Mutations of a minibinder against an SRPBCC domain-containing protein

The target was a bacterial ligand-binding SRPBCC domain-containing protein, with the sequence: MIIKIKSRLSCPFDCIISNFDIALFNALKPPLVPLKVIRFDGCLKGDEVHLELGFGKTWKSVIVDNSKTDNQWCFIDEGFALPTPLKFWRHIHKVEKLSDSESLILDHIVFKSSSKLLDILIYPLLFIQFKIRTPLYKKFFKTIHA

The starting minibinder had the sequence: NDDDDDDDDDDDDRMIRFWTLYHAALLALALAIRRRRRRARRRGNPSDSDDIDSELEGVLELALAIWI

All structures and effects on binding were computed, and none was checked by experiment.

The first trial changed the binder's L to I at position 60 and L to K at position 62, and gave a far poorer predicted binder than its parent, the starting design. In the second helix, L60 had only grazed target L125, whereas L62 had rested against target L86 and I122. The variant could not be placed reliably, but a charge at that nonpolar patch may have been costly.

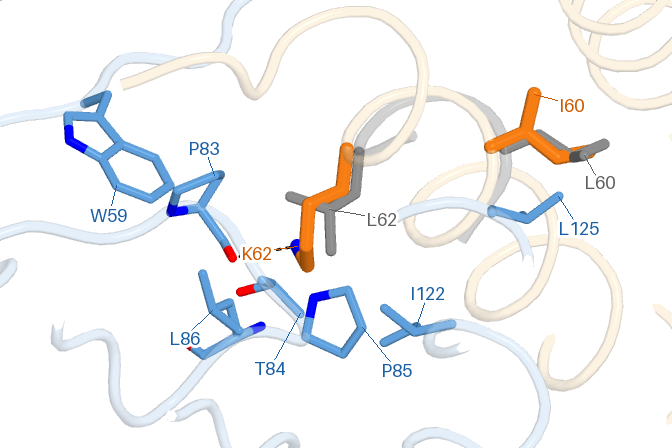
L to I at position 60 and L to K at position 62, with old side chains gray, new ones orange, and target residues including L86, I122 and L125 blue. Only one of the repeated predictions is pictured each time, with dashes for its possible hydrogen bonds; only those that persist from model to model count as bonds in the text.

With E to R at position 55 and L to M at position 56 in the second trial, computed binding went down. R55 retained little of the glutamate's contact with target L118, and position 56 stayed at the fringe of target L121, while binder L62 gained target P85. These small shifts did not clearly explain the decline.

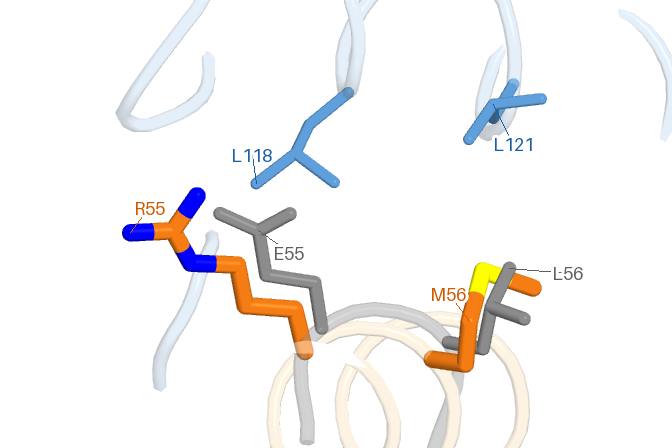
E to R at position 55 and L to M at position 56, beside target L118 and L121.

The third trial combined A to F at position 63 with I to V at position 68, and the modelled interface deteriorated sharply. A63 had lain against target L125, its backbone hydrogen-bonded to target Q129, and the terminal I68 had occupied a pocket lined by target F25, V49, W59, D77 and W89. No dependable arrangement emerged, though crowding by the phenyl ring was a plausible cause.

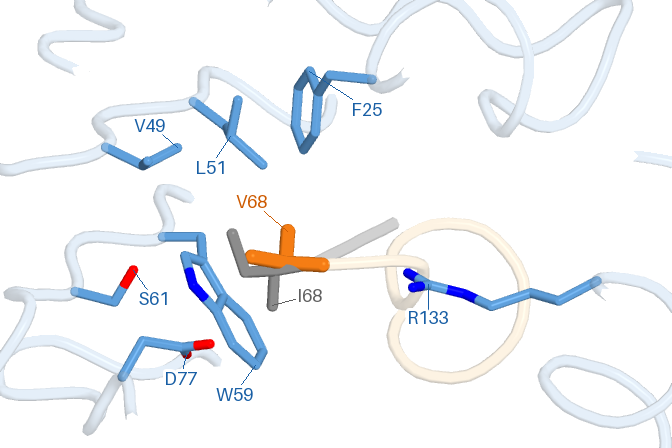
I to V at position 68, among target F25, V49, W59 and D77.

Y to M at position 22 and L to F at position 64, in the fourth trial, were together far inferior by the score. Y22, in the first helix, had contacted target L125 and I128 and hydrogen-bonded to the L125 backbone, while L64 had met target V33 and F55. Methionine lacks the hydroxyl and phenylalanine needs more room, but the variant's placement was too uncertain to confirm either explanation.

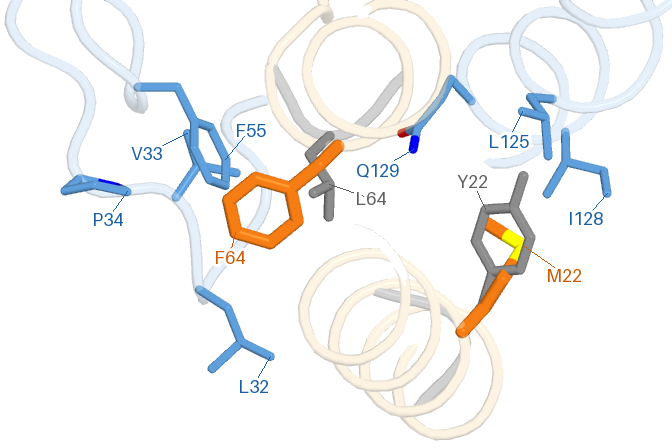
Y to M at position 22 and L to F at position 64, with target V33, F55, L125 and I128.

The fifth trial made I to V at position 66 and I to L at position 68, both in the terminal loop, and computed binding went up. The smaller V66 kept the same target partners: W59, W89, L126, Q129 and F130. L68 gained target L51 but lost D77, W89 and a backbone hydrogen bond to R133. The reshaped loop may have fitted more comfortably, and both mutations passed into the new parent.

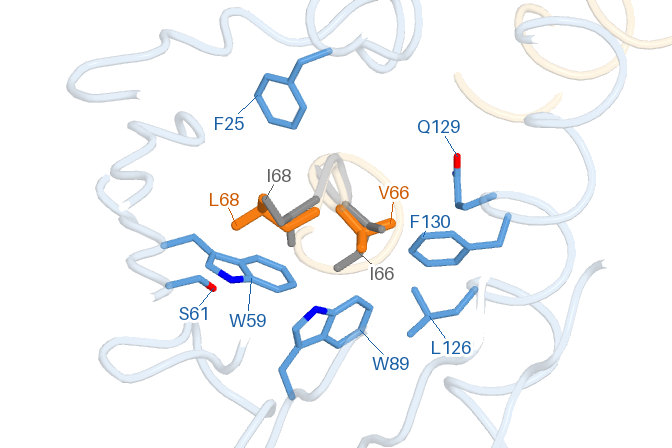
I to V at position 66 and I to L at position 68, with target F25, W59, W89 and F130.

The sixth trial introduced W to S at position 19, H to N at position 23 and L to A at position 68, producing a far poorer predicted binder. W19 had spanned target P30, P31, Q129, I132 and L136, of which serine reached only I132. N23 preserved the histidine's hydrogen bonds to target P31 and Q129 without its packing, and A68 leaned only on target W59. The combined loss of buried surface probably mattered.

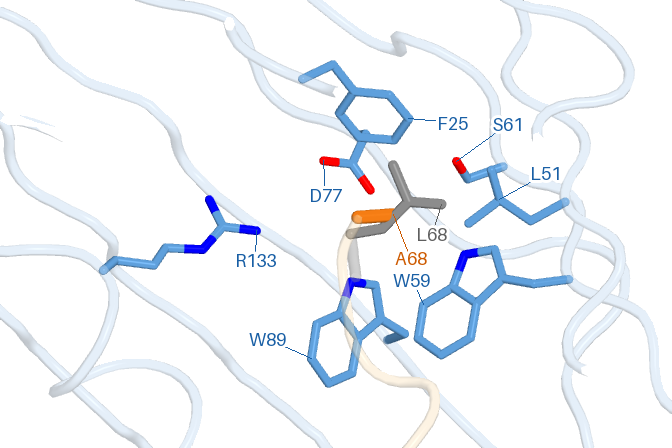
L to A at position 68, with target F25, L51 and W59.

After W to Q at position 67 and L to S at position 68 in the seventh trial, the modelled interface deteriorated. Q67 maintained the hydrogen bond to the target F25 backbone but fell short of target V37 and L51, and S68 relinquished target F25, V49 and L51. Shrinking both neighbours may have left the pocket underfilled.

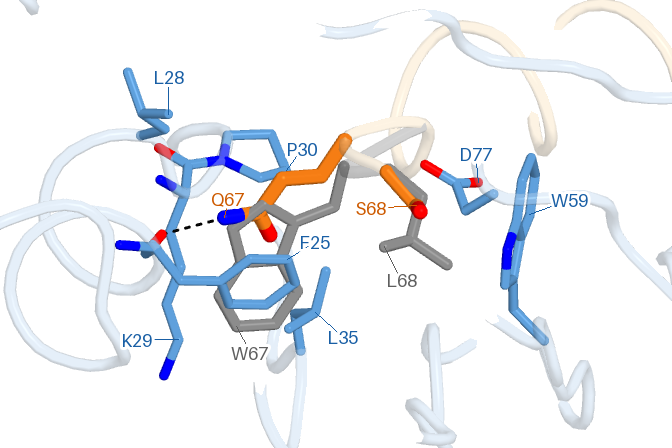
W to Q at position 67 and L to S at position 68, with target F25, L35 and W59.

In the eighth trial, D to Q at position 9, M to L at position 15 and E to R at position 55 left computed binding essentially unchanged. Q9 gave up a salt bridge to target K142, L15 kept target P135 but not I132, and R55 only brushed target L118. These contacts appeared dispensable, although a new one between binder V59 and target L121 may have compensated.

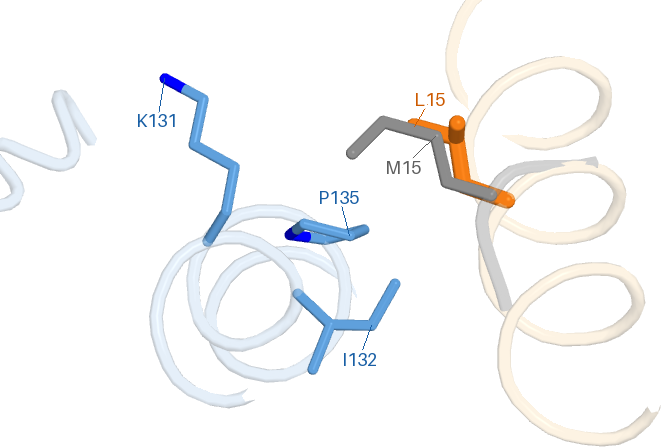
M to L at position 15, near target I132 and P135.

The ninth trial, T to Y at position 20 with L to S at position 68, was about level with the parent by the score. Y20 settled against target P31, which threonine had scarcely reached, while binder W19 lost its packing against target Q129. This time S68 hydrogen-bonded to target D77, possibly offsetting the leucine's lost nonpolar contacts. Neither mutation was kept.

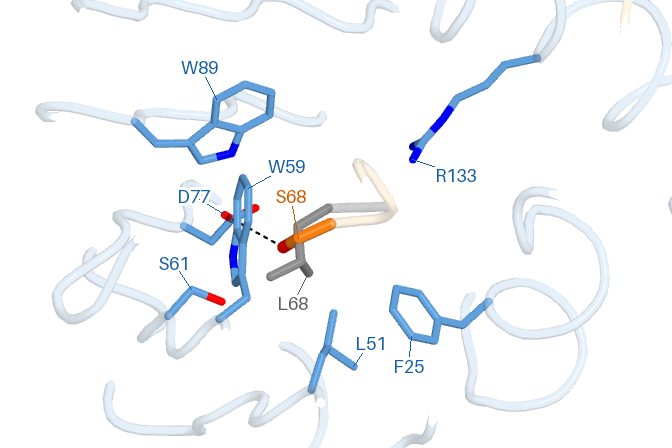
L to S at position 68, with target F25, W59 and D77.

A comparable predicted binder also came from the tenth trial, which made M to R at position 15, W to S at position 19 and L to S at position 68. R15 held only target P135 and S19 only target I132, and binder H23 lost several contacts, but S68 again bonded to target D77. Removing W19 was thus tolerable here, suggesting that its loss alone did not explain the sixth trial.

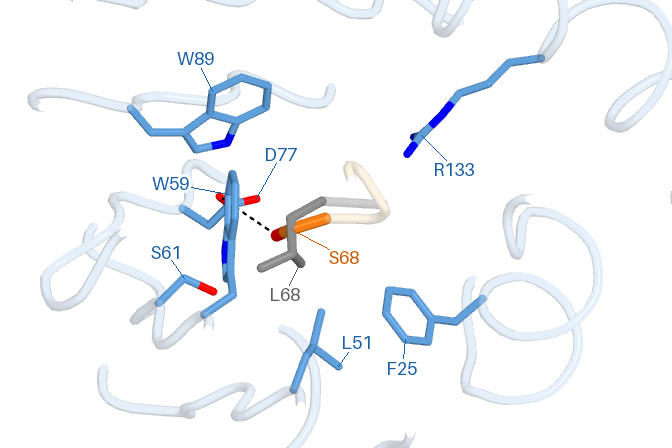
L to S at position 68, beside target L51, W59 and D77.

The eleventh trial paired D to I at position 12 with L to S at position 68, and computed binding held steady, so the parent remained. I12 extended from target P135 to K138 and K139, while binder I16 lost target P135. Serine once more exchanged nonpolar packing for a hydrogen bond to target D77.

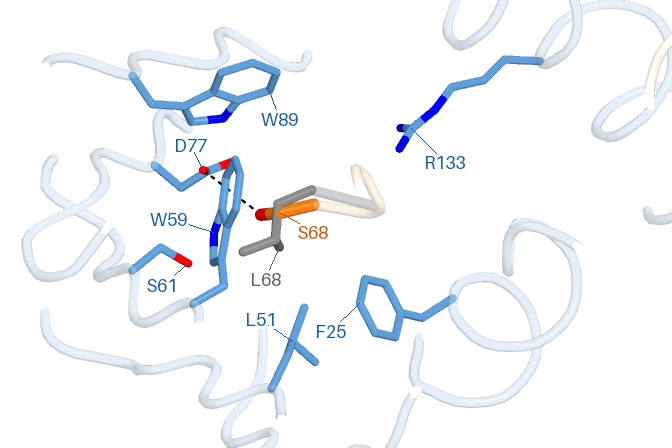
L to S at position 68, among target W59, D77 and W89.

I to S at position 16 and E to T at position 55 made the twelfth trial's design inferior by the score. I16 had covered target P135 and L136, whereas serine found no lasting partner. Because T55 still contacted target L118, the missing hydrophobic side chain at position 16 was the likelier cause.

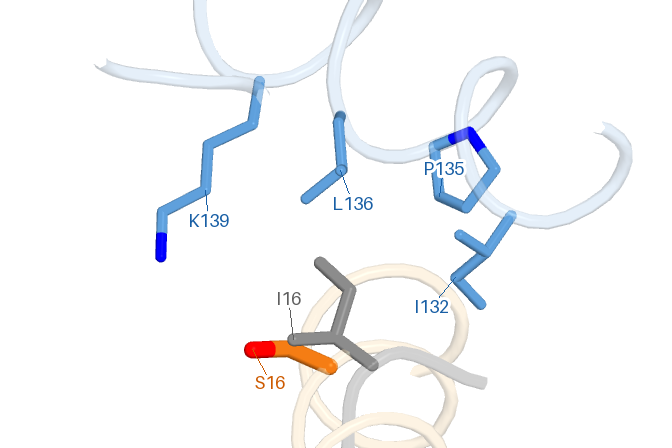
I to S at position 16, near target P135 and L136.

The thirteenth trial made E to Y at position 61, L to V at position 62 and L to W at position 68, and computed binding went down. Y61 lay against target F55 and K57 but could not retain the salt bridge to K57, and V62 kept target L86 while losing P85 and I122. W68 reached a largely different set of target residues, including F20, F40, F75 and H93. Either the losses in the helix or the bulk of the indole could have been responsible.

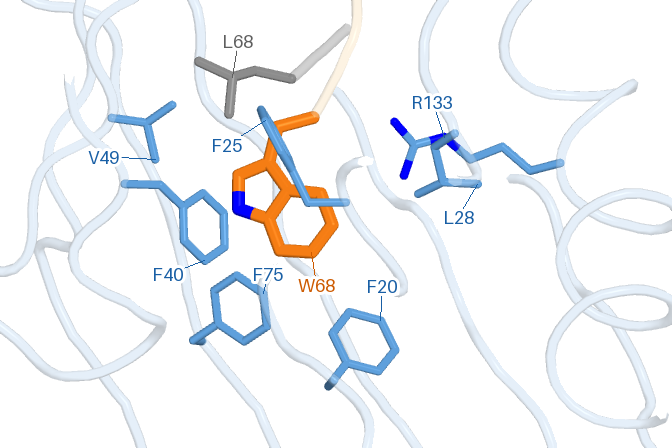
L to W at position 68, with target F20, F25, F40 and F75.

With T to Y at position 20, H to N at position 23 and L to Q at position 68 in the fourteenth trial, the modelled interface improved. Y20 rested on target P31, and N23 contacted target P31 and L32 while keeping the hydrogen bond to Q129. Q68 lost target F25 and L51 but kept V49 and W59 and bonded to D77, apparently combining some of leucine's packing with serine's polar contact. No mutation could be credited separately, and all three entered the new parent.

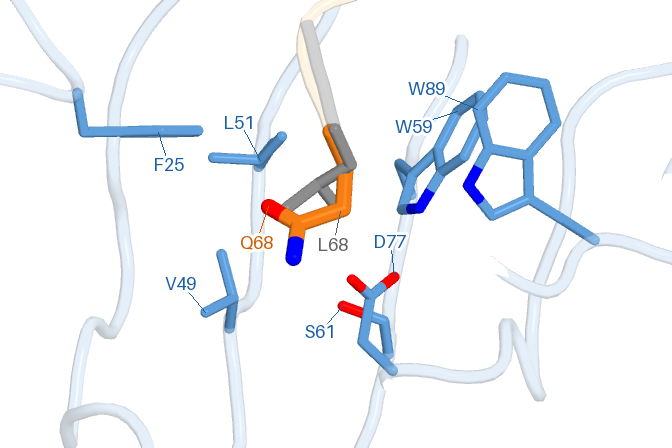
L to Q at position 68, with target V49, W59 and D77.

The fifteenth trial, D to S at position 8 with M to R at position 15, gave an equivalent predicted binder and was not carried forward. S8 skimmed target K138 where aspartate had made no stable contact, and R15 sat more loosely against target P135 than methionine had. Both positions seemed peripheral.

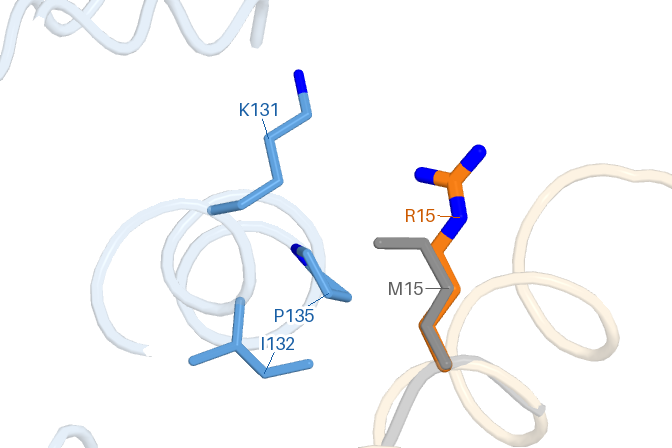
M to R at position 15, near target I132 and P135.

In the sixteenth trial, D to P at position 5 and Q to S at position 68 hardly moved computed binding. Neither residue at position 5 engaged the target consistently. S68 lost packing against target V49 and D77 but retained W59 and the hydrogen bonds to D77 and H91, suggesting that these mattered more than side-chain length.

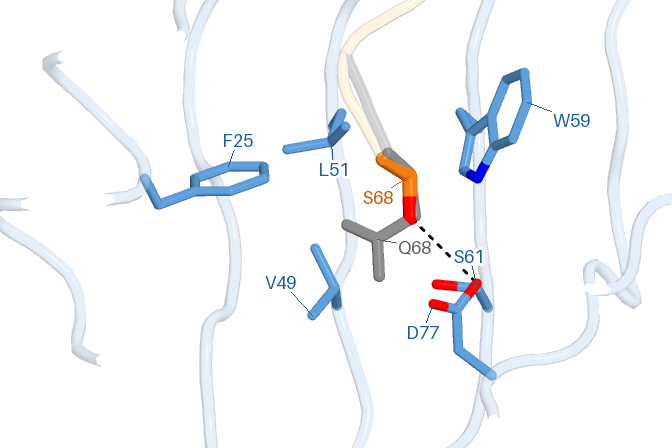
Q to S at position 68, with target V49, W59 and D77.

The best design was therefore that of the fourteenth trial, a far better predicted binder than the start, with a confidently modelled interface. It carried Y20, N23, V66 and Q68 in the sequence: NDDDDDDDDDDDDRMIRFWYLYNAALLALALAIRRRRRRARRRGNPSDSDDIDSELEGVLELALAVWQ

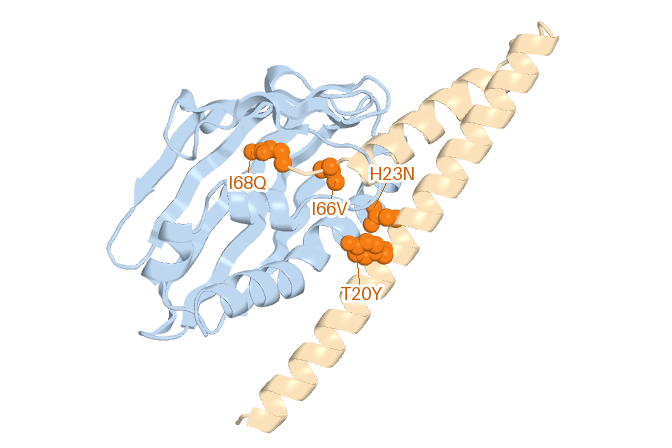
The final complex, with the target pale blue, the binder pale orange and side chains that differ from the start as orange spheres.

Overall, the predictions favored a binder whose terminal loop filled the target's largely hydrophobic pocket, with valine at position 66 and tryptophan at 67. Position 68 accepted leucine, or a glutamine or serine that hydrogen-bonded to target D77. In the second helix, the favored designs kept glutamate at 61 opposite target K57, leucines at 62 and 64, and a small residue at 63. In the first, they had a hydrophobic residue at 16, tyrosine at 22 and a hydrogen-bonding partner for target Q129 at 23, with room for tyrosine at 20, while positions 5, 8, 9, 12 and 15 tolerated change. The predictions argued against charge at 62, aromatic bulk at 63, 64 or 68, alanine at 68, and smaller polar residues at 16 or 67, although each of these was tried only alongside other mutations.